Biochemist: The target is LYR motif-containing protein 2: MAARLPPKTLNFKQFLVRRQVLTLYREIMKTLKEVPNAQHREDLKVWARDEFKQNKNEKDEASIQHMIYHGQQILKEIASSLAMAK

The starting minibinder is: STFRIFLRLLRVIERALAVAARAAALGGSGAEIARQLLDLLDSVISSMLRVRRRLRRRQEEGEEGEEEDEEEMEEILDRSEAEIERLASAI

Computed backbone of the complex, before any changes:
């Protein structure tokens, strides 16, 4: 039995999308913390925020879902690339 | 899109760091490979940021060249991935 535990709100779909965006953002910042050069870390954080700024200002559900789809595809590519490094 | 390119850069960063850590743990010639990977990572990030800044300037000024800048970033990543795998094979 698949368990979905959305809040009791009318915005169930928005809740799922918000969680996926936050998960993606968290993974990005986790990777950036490992970058040794401090100036590079800061500049890459700015780039990341710029990419997500458009999504934060975007009210259109289709555009938000497009961002999530692309993010999910890239996370798959990252996982696949690491496995293929063998 | 620059979002896809950015995520691809993250993949390169993660891979380079993982290989560098493995190489450093081996010691000996592995330490030199780790150093080369960290130098490569520094160079890749610097190059990507330079092209990103140029792309941003062109967008803000309404200039053409966005596709060329994105292509240049993809080429940087292609070369970087190949070099990382070459170094990984040398461990």
């Amino acid at each position: 039995m698949a368990a979905r535990l959305p809040p009791k709100t009318l915005n169930f779909k928005q809740f799922l999308v918000r969680r996926q965006v936050l998960t993606l953002y968290r993974e990005i910042m986790k990777t950036l913390k490992e970058v040794p050069n401090a100036q590079h870390r800061e500049d890459l954080k700015v780039w990341a925020r710029d990419e997500f700024k458009q999504n934060k200002n975007e009210k259109d559900e289709a555009s938000i879902q497009h961002m999530i789809y692309h993010g999910q595809q890239i996370l798959k590519e990252i996982a696949s690339s690491l496995a293929m490094a063998k | 899109s620059t979002f896809r390119i950015f995520l691809r850069l993250l993949r390169v960063i993660e891979r380079a760091l993982a290989v560098a850590a493995r190489a450093a743990a081996l010691g000996g010639s592995g330490a030199e490979i780790a150093r080369q990977l960290l130098d490569l990572l520094d160079s890749v990030i610097s190059s990507m940021l330079r092209v990103r800044r140029r792309l941003r300037r062109r967008q803000e000024e309404g200039e053409e060249g966005e596709e060329e800048d994105e292509e240049e970033m993809e080429e940087i990543l292609d070369r970087s991935e190949a070099e990382i795998e070459r170094l990984a094979s040398a461990i």

Structural biologist: All structures and outcomes here are computed predictions, untested by experiment.

Biochemist: Binder Phe3 touches target Leu24, Glu51, Phe52 and Met67; binder Leu9 and Leu17 touch target Trp47 and Glu34, respectively. Tell me whether p.Phe3Asp/p.Leu9Phe/p.Leu17Tyr gains or loses affinity.

Structural biologist: It loses much predicted affinity. Asp3 keeps only a backbone hydrogen bond to Glu51, Phe9 adds target Leu44, and Tyr17 grazes Glu34. A charge probably suits Phe3's largely hydrophobic site poorly, though no change is isolated.

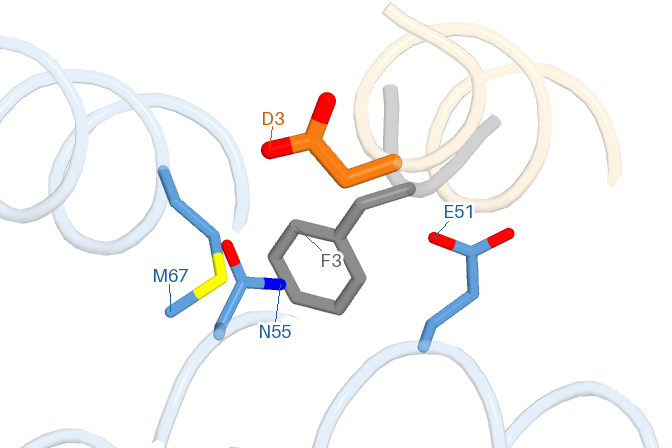
The p.Phe3Asp site with target Glu51, Asn55 and Met67 in blue, the superposed old side chain in gray and the new in orange. The close-ups each come from a single predicted structure, whose polar contacts are dashed; the description keeps to bonds found in a majority of the models.

Biochemist: Binder Leu9 and Arg52 touch target Trp47, and Arg52 pairs with target Asp50. Is p.Leu9Tyr/p.Arg52Lys likely to harm binding?

Structural biologist: Yes, severe harm is predicted. Tyr9 adds target Leu44, Lys52 switches its salt bridge to target Glu51, and binder Phe6 leaves target Ile28. The added bulk may displace the first helix.

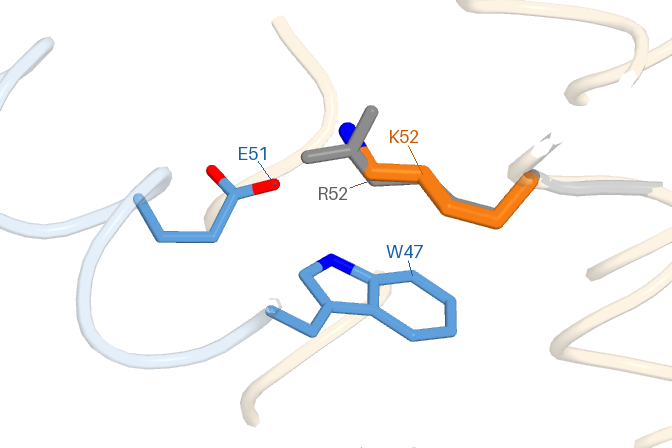
The p.Arg52Lys site, old binder superposed, with target Trp47 and Glu51.

Biochemist: Binder Arg11 pairs with target Glu77, as Arg52 does with Asp50. What happens with p.Arg11Lys/p.Arg52His?

Structural biologist: Predicted affinity holds steady, so the starting design stays. Lys11 keeps its bridge and adds target Ile74. His52 retains only target Trp47, suggesting its bridge is dispensable.

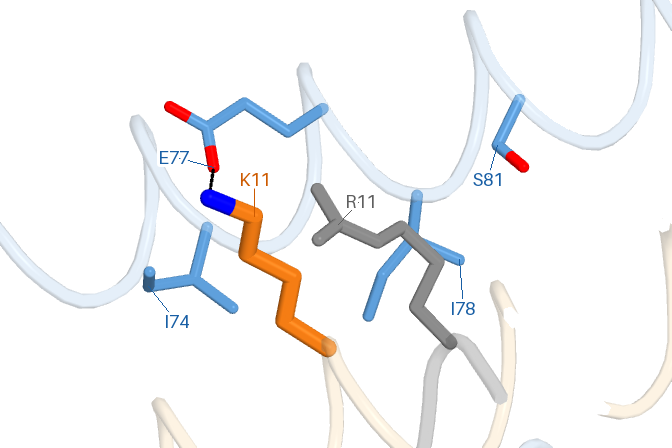
The p.Arg11Lys site with target Ile74 and Glu77.

Biochemist: Consider p.Phe3Ser/p.Leu17Phe/p.Arg56His, replacing the hydrophobic site's ring, a contact with target Glu34 and a bridge to target Asp50. Does it raise, lower or preserve binding?

Structural biologist: It lowers predicted binding sharply. Ser3 only hydrogen-bonds to target Glu51, Phe17 adds target Val35, and His56 disengages. Losing the ring is again a plausible cause.

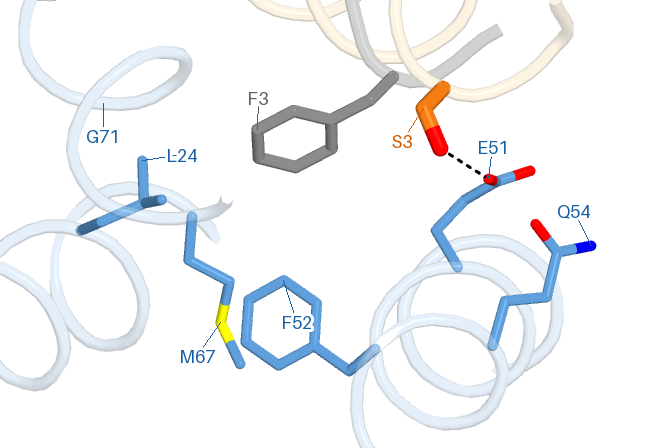
The p.Phe3Ser site with target Leu24, Glu51, Phe52 and Met67.

Biochemist: The changes p.Phe3Trp/p.Met48Val replace that same ring and a methionine lying against target Trp47. Claim: this variant binds better. Agree or disagree?

Structural biologist: Agree, it is predicted to, and it becomes the incumbent. Trp3 adds target Ile28 and hydrogen-bonds to target Met67's backbone, while Val48 keeps Trp47. The larger indole may fill the site better, but either change could contribute.

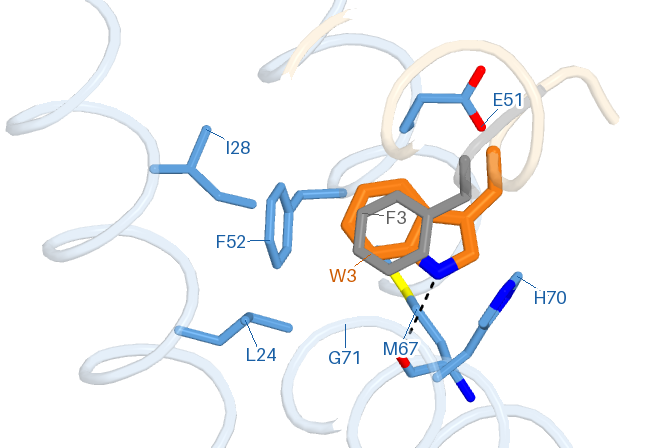
The p.Phe3Trp site with target Leu24, Ile28, Phe52 and Met67.

Biochemist: Binder Arg4 rests on target His70, and binder Arg15 brushes target Ser81. Predict which way p.Arg4Gln/p.Arg15Ser shifts affinity.

Structural biologist: Neither way; expected affinity matches the incumbent, which stays. Gln4 grazes His70 and Ser15 has no lasting partner, so both positions seem peripheral.

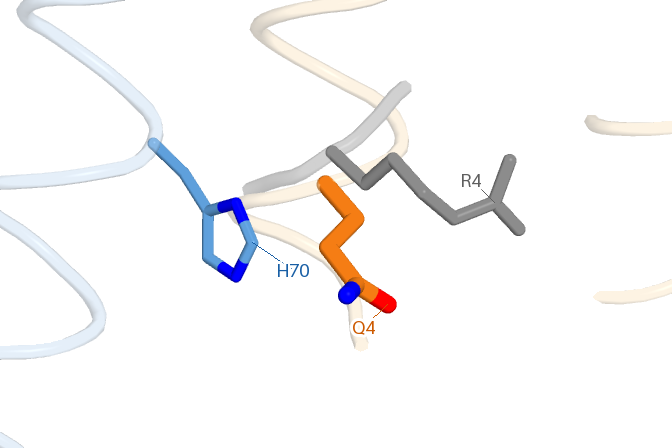
The p.Arg4Gln site with target His70.

Biochemist: Binder Leu38 has no stable target contact, and binder Arg53 just reaches target Asp43. Does p.Leu38Lys/p.Arg53Gln gain or lose affinity?

Structural biologist: Neither, by prediction, so the incumbent stands. Neither replacement engages the target, and there was probably little to lose.

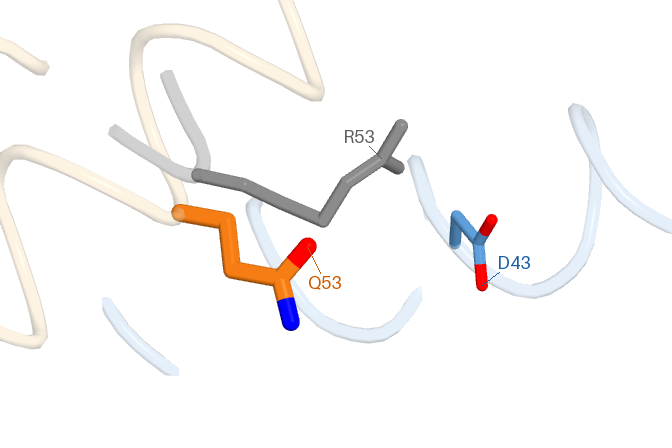
The p.Arg53Gln site with target Asp43.

Biochemist: Binder Ile13 touches target Val35, and binder Ser46 hydrogen-bonds to target His40. Is p.Ile13Leu/p.Ser46Gln likely to be harmful?

Structural biologist: No, it is predicted to be neutral, and is not kept. Leu13 preserves the hydrophobic contact, while Gln46 merely brushes His40, suggesting that hydrogen bond matters little.

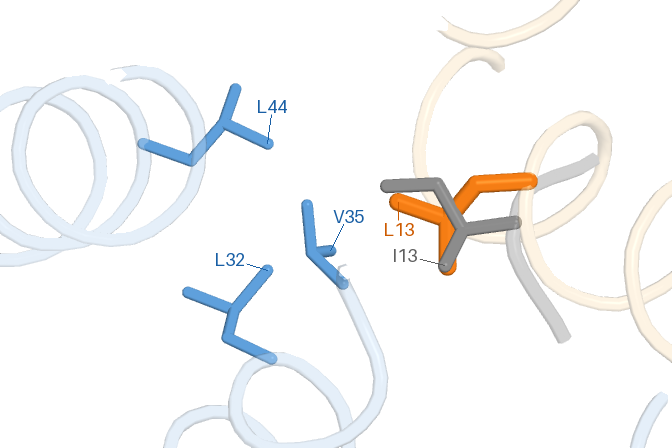
The p.Ile13Leu site with target Leu32, Val35 and Leu44.

Biochemist: Binder Thr2 hydrogen-bonds to target Glu51, Leu9 skims target Leu44 and Trp47, and Arg22 skims target Ala85. What happens with p.Thr2Arg/p.Leu9Glu/p.Arg22Tyr?

Structural biologist: Computed affinity falls steeply. Arg2 pairs with Glu51, Glu9 lies against Trp47, and Tyr22 meets target Met84 and Ala85, but binder Trp3 loses packing against target Ile28 and Glu51. That disturbance, or a carboxylate in hydrophobic surroundings, may outweigh the gains.

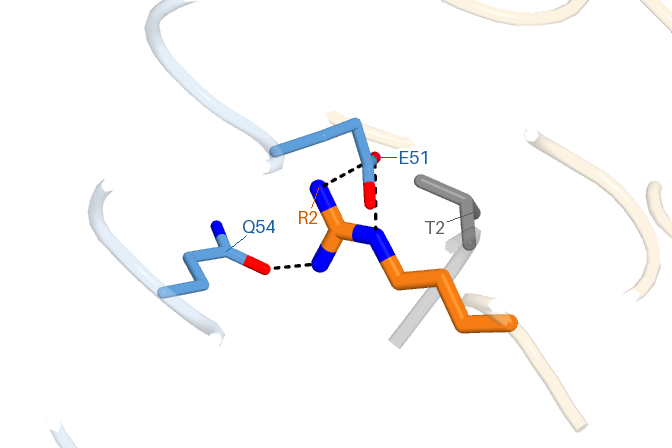
The p.Thr2Arg site, old binder superposed, with target Glu51 and Gln54.

Biochemist: Consider p.Arg11Lys/p.Glu14Met/p.Ser46Asp. Arg11 contacts target Ile74 and Glu77, Glu14 touches target Thr31 and Ile78, and Ser46 bonds to target His40. Is binding raised, lowered or preserved?

Structural biologist: Raised, in the prediction, giving a new incumbent. Lys11 and Asp46 keep those partners, and Met14 adds target Glu34. Methionine plausibly suits Ile78 better than a charged glutamate does, though this trial cannot apportion credit.

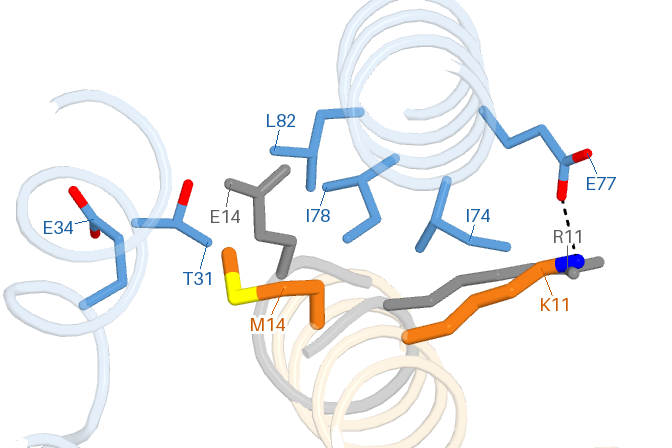
The p.Arg11Lys/p.Glu14Met sites with target Thr31, Glu34, Glu77 and Ile78.

Biochemist: Binder Ile45 touches target His40, and binder Arg53 grazes target Asp43. Claim: p.Ile45Val/p.Arg53Lys beats the incumbent. Agree?

Structural biologist: Disagree; modelled binding is about equal, so the incumbent remains. Val45 still reaches His40, and Lys53 gives up what seems a marginal contact.

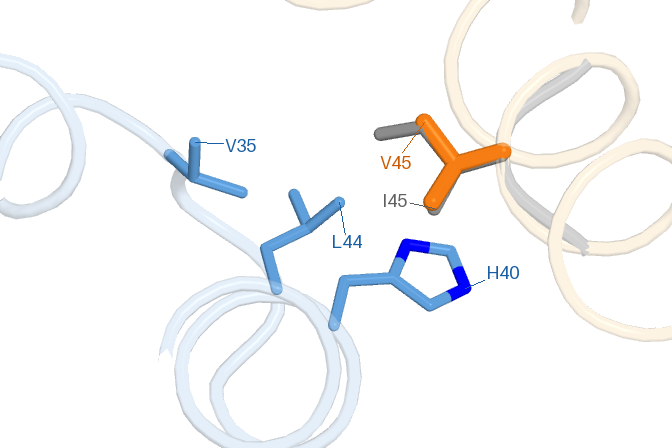
The p.Ile45Val site with target Val35, His40 and Leu44.

Biochemist: Binder Phe6 sits against target Ile28, Trp47 and Ala48, Lys11 pairs with target Glu77, and Ile13 skims target Val35 and Leu44. Predict how p.Phe6Leu/p.Lys11Asn/p.Ile13Trp shifts affinity.

Structural biologist: Far downward, as computed. Leu6 loses Ile28, and Asn11 trades the salt bridge for a hydrogen bond. Trp13 reaches target Thr31 while binder Leu10 and Met14 lose it, which suggests crowding.

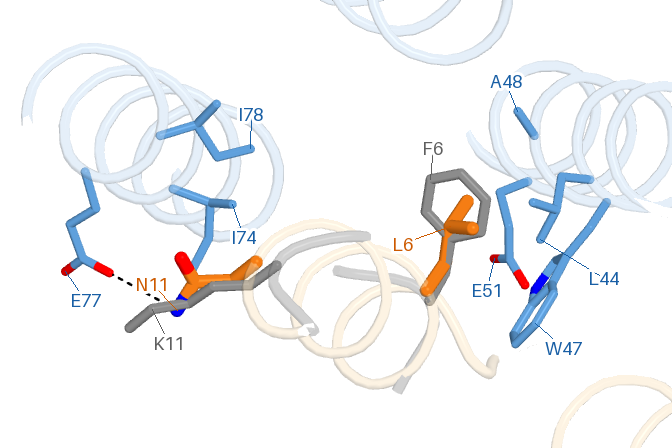
The p.Phe6Leu/p.Lys11Asn sites with target Trp47, Ala48, Ile74 and Glu77.

Biochemist: Binder Ile5 touches target Trp47, Met14 spans target Thr31, Glu34 and Ile78, and Leu17 meets target Glu34 and Pro36. Does p.Ile5Met/p.Met14Asn/p.Leu17Tyr gain or lose affinity?

Structural biologist: It loses predicted affinity. Met5 keeps Trp47, but Asn14 retains only Ile78 and Tyr17 scarcely reaches Glu34. Thinner packing around Glu34 is a likely reason.

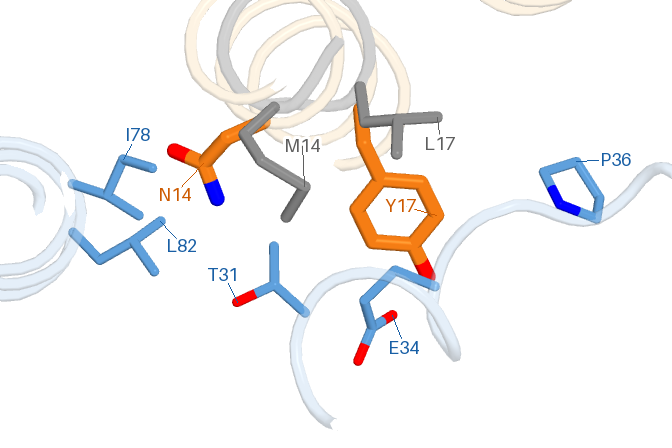
The p.Met14Asn/p.Leu17Tyr sites with target Thr31, Glu34, Pro36 and Ile78.

Biochemist: Is p.Phe6Pro/p.Asp46Glu likely to be harmful? It replaces the ring against target Ile28, Trp47 and Ala48, and a hydrogen-bond partner of target His40.

Structural biologist: Yes, a large loss is predicted. Pro6 touches only target Trp47 and Glu51, and Glu46 meets His40 without the bond. Proline probably leaves a cavity and, lacking an amide hydrogen, may weaken the helix.

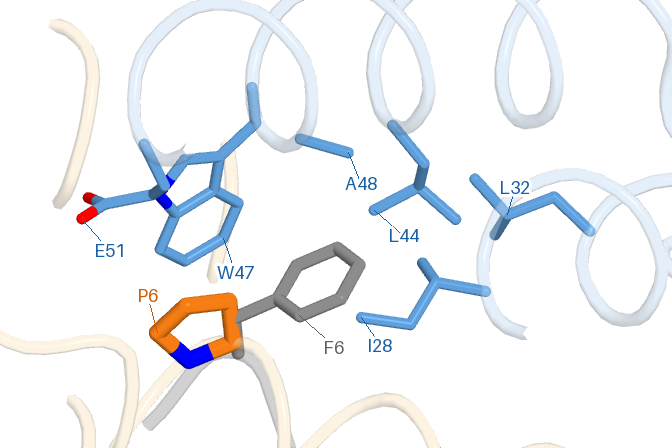
The p.Phe6Pro site with target Ile28, Trp47, Ala48 and Glu51.

Biochemist: Consider p.Phe6Val/p.Met14Trp, replacing that ring and the methionine on target Thr31, Glu34 and Ile78. Does it raise, lower or preserve binding?

Structural biologist: It lowers modelled binding. Val6 holds only target Trp47. Trp14 adds target Leu82 and a hydrogen bond to Thr31's backbone, but binder Leu10 loses Thr31 and Ile78. The gains apparently cannot offset the lost packing.

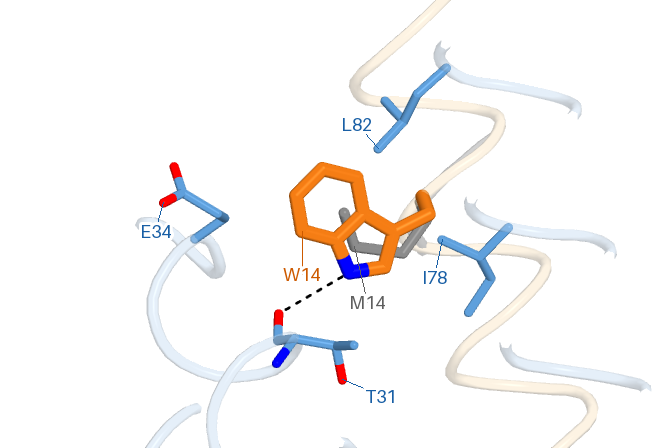
The p.Met14Trp site with target Thr31, Glu34, Ile78 and Leu82.

Biochemist: Binder Leu7 touches target His70, Gly71 and Ile74, and Leu10 touches target Thr31 and Ile78. Claim: p.Leu7Phe/p.Leu10Trp binds better. Agree?

Structural biologist: Disagree; predicted binding is about equal, and the incumbent stays. Phe7 adds target Ile28, Phe52 and Met67, and Trp10 reaches target Leu75. However, binder Trp3 loses target Leu24, Phe52 and its bond to Met67, so the rings may compete for space.

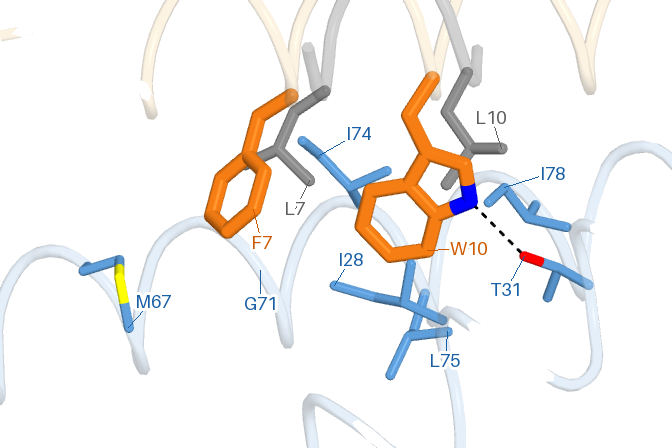
The p.Leu7Phe/p.Leu10Trp sites with target Ile28, Thr31, Met67 and Ile74.

Biochemist: Which design is best overall?

Structural biologist: The one carrying p.Phe3Trp/p.Arg11Lys/p.Glu14Met/p.Ser46Asp/p.Met48Val, predicted to bind far better than the start: STWRIFLRLLKVIMRALAVAARAAALGGSGAEIARQLLDLLDSVIDSVLRVRRRLRRRQEEGEEGEEEDEEEMEEILDRSEAEIERLASAI

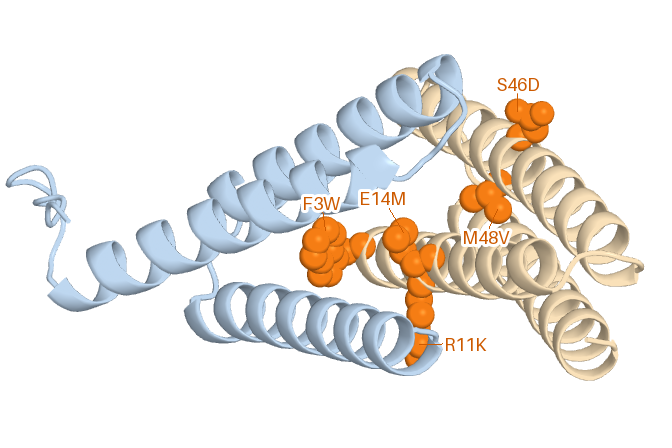
The final complex, with the target pale blue, the binder pale orange and the changed side chains as orange spheres.

Biochemist: What does this target want from a binder?

Structural biologist: The predictions favor a first helix with a hydrophobic face: aromatic Trp3 in the site around target Leu24, Phe52 and Met67, and Phe6 against target Ile28, Trp47 and Ala48. Leucines suffice at binder positions 7 and 10, while Met14 and Leu17 extend the packing toward target Glu34. A positive residue at 11 complements target Glu77. The second helix covers target His40 and Trp47 and pairs with target Asp50, tolerating several substitutions.

Because the changes come in groups, individual roles are inferences. Still, the predictions argue against small polar residues at binder position 3, losing the ring at 6, aromatic or acidic residues at 9, and aromatics at 17. Added contacts seem to help little when they dislodge existing ones.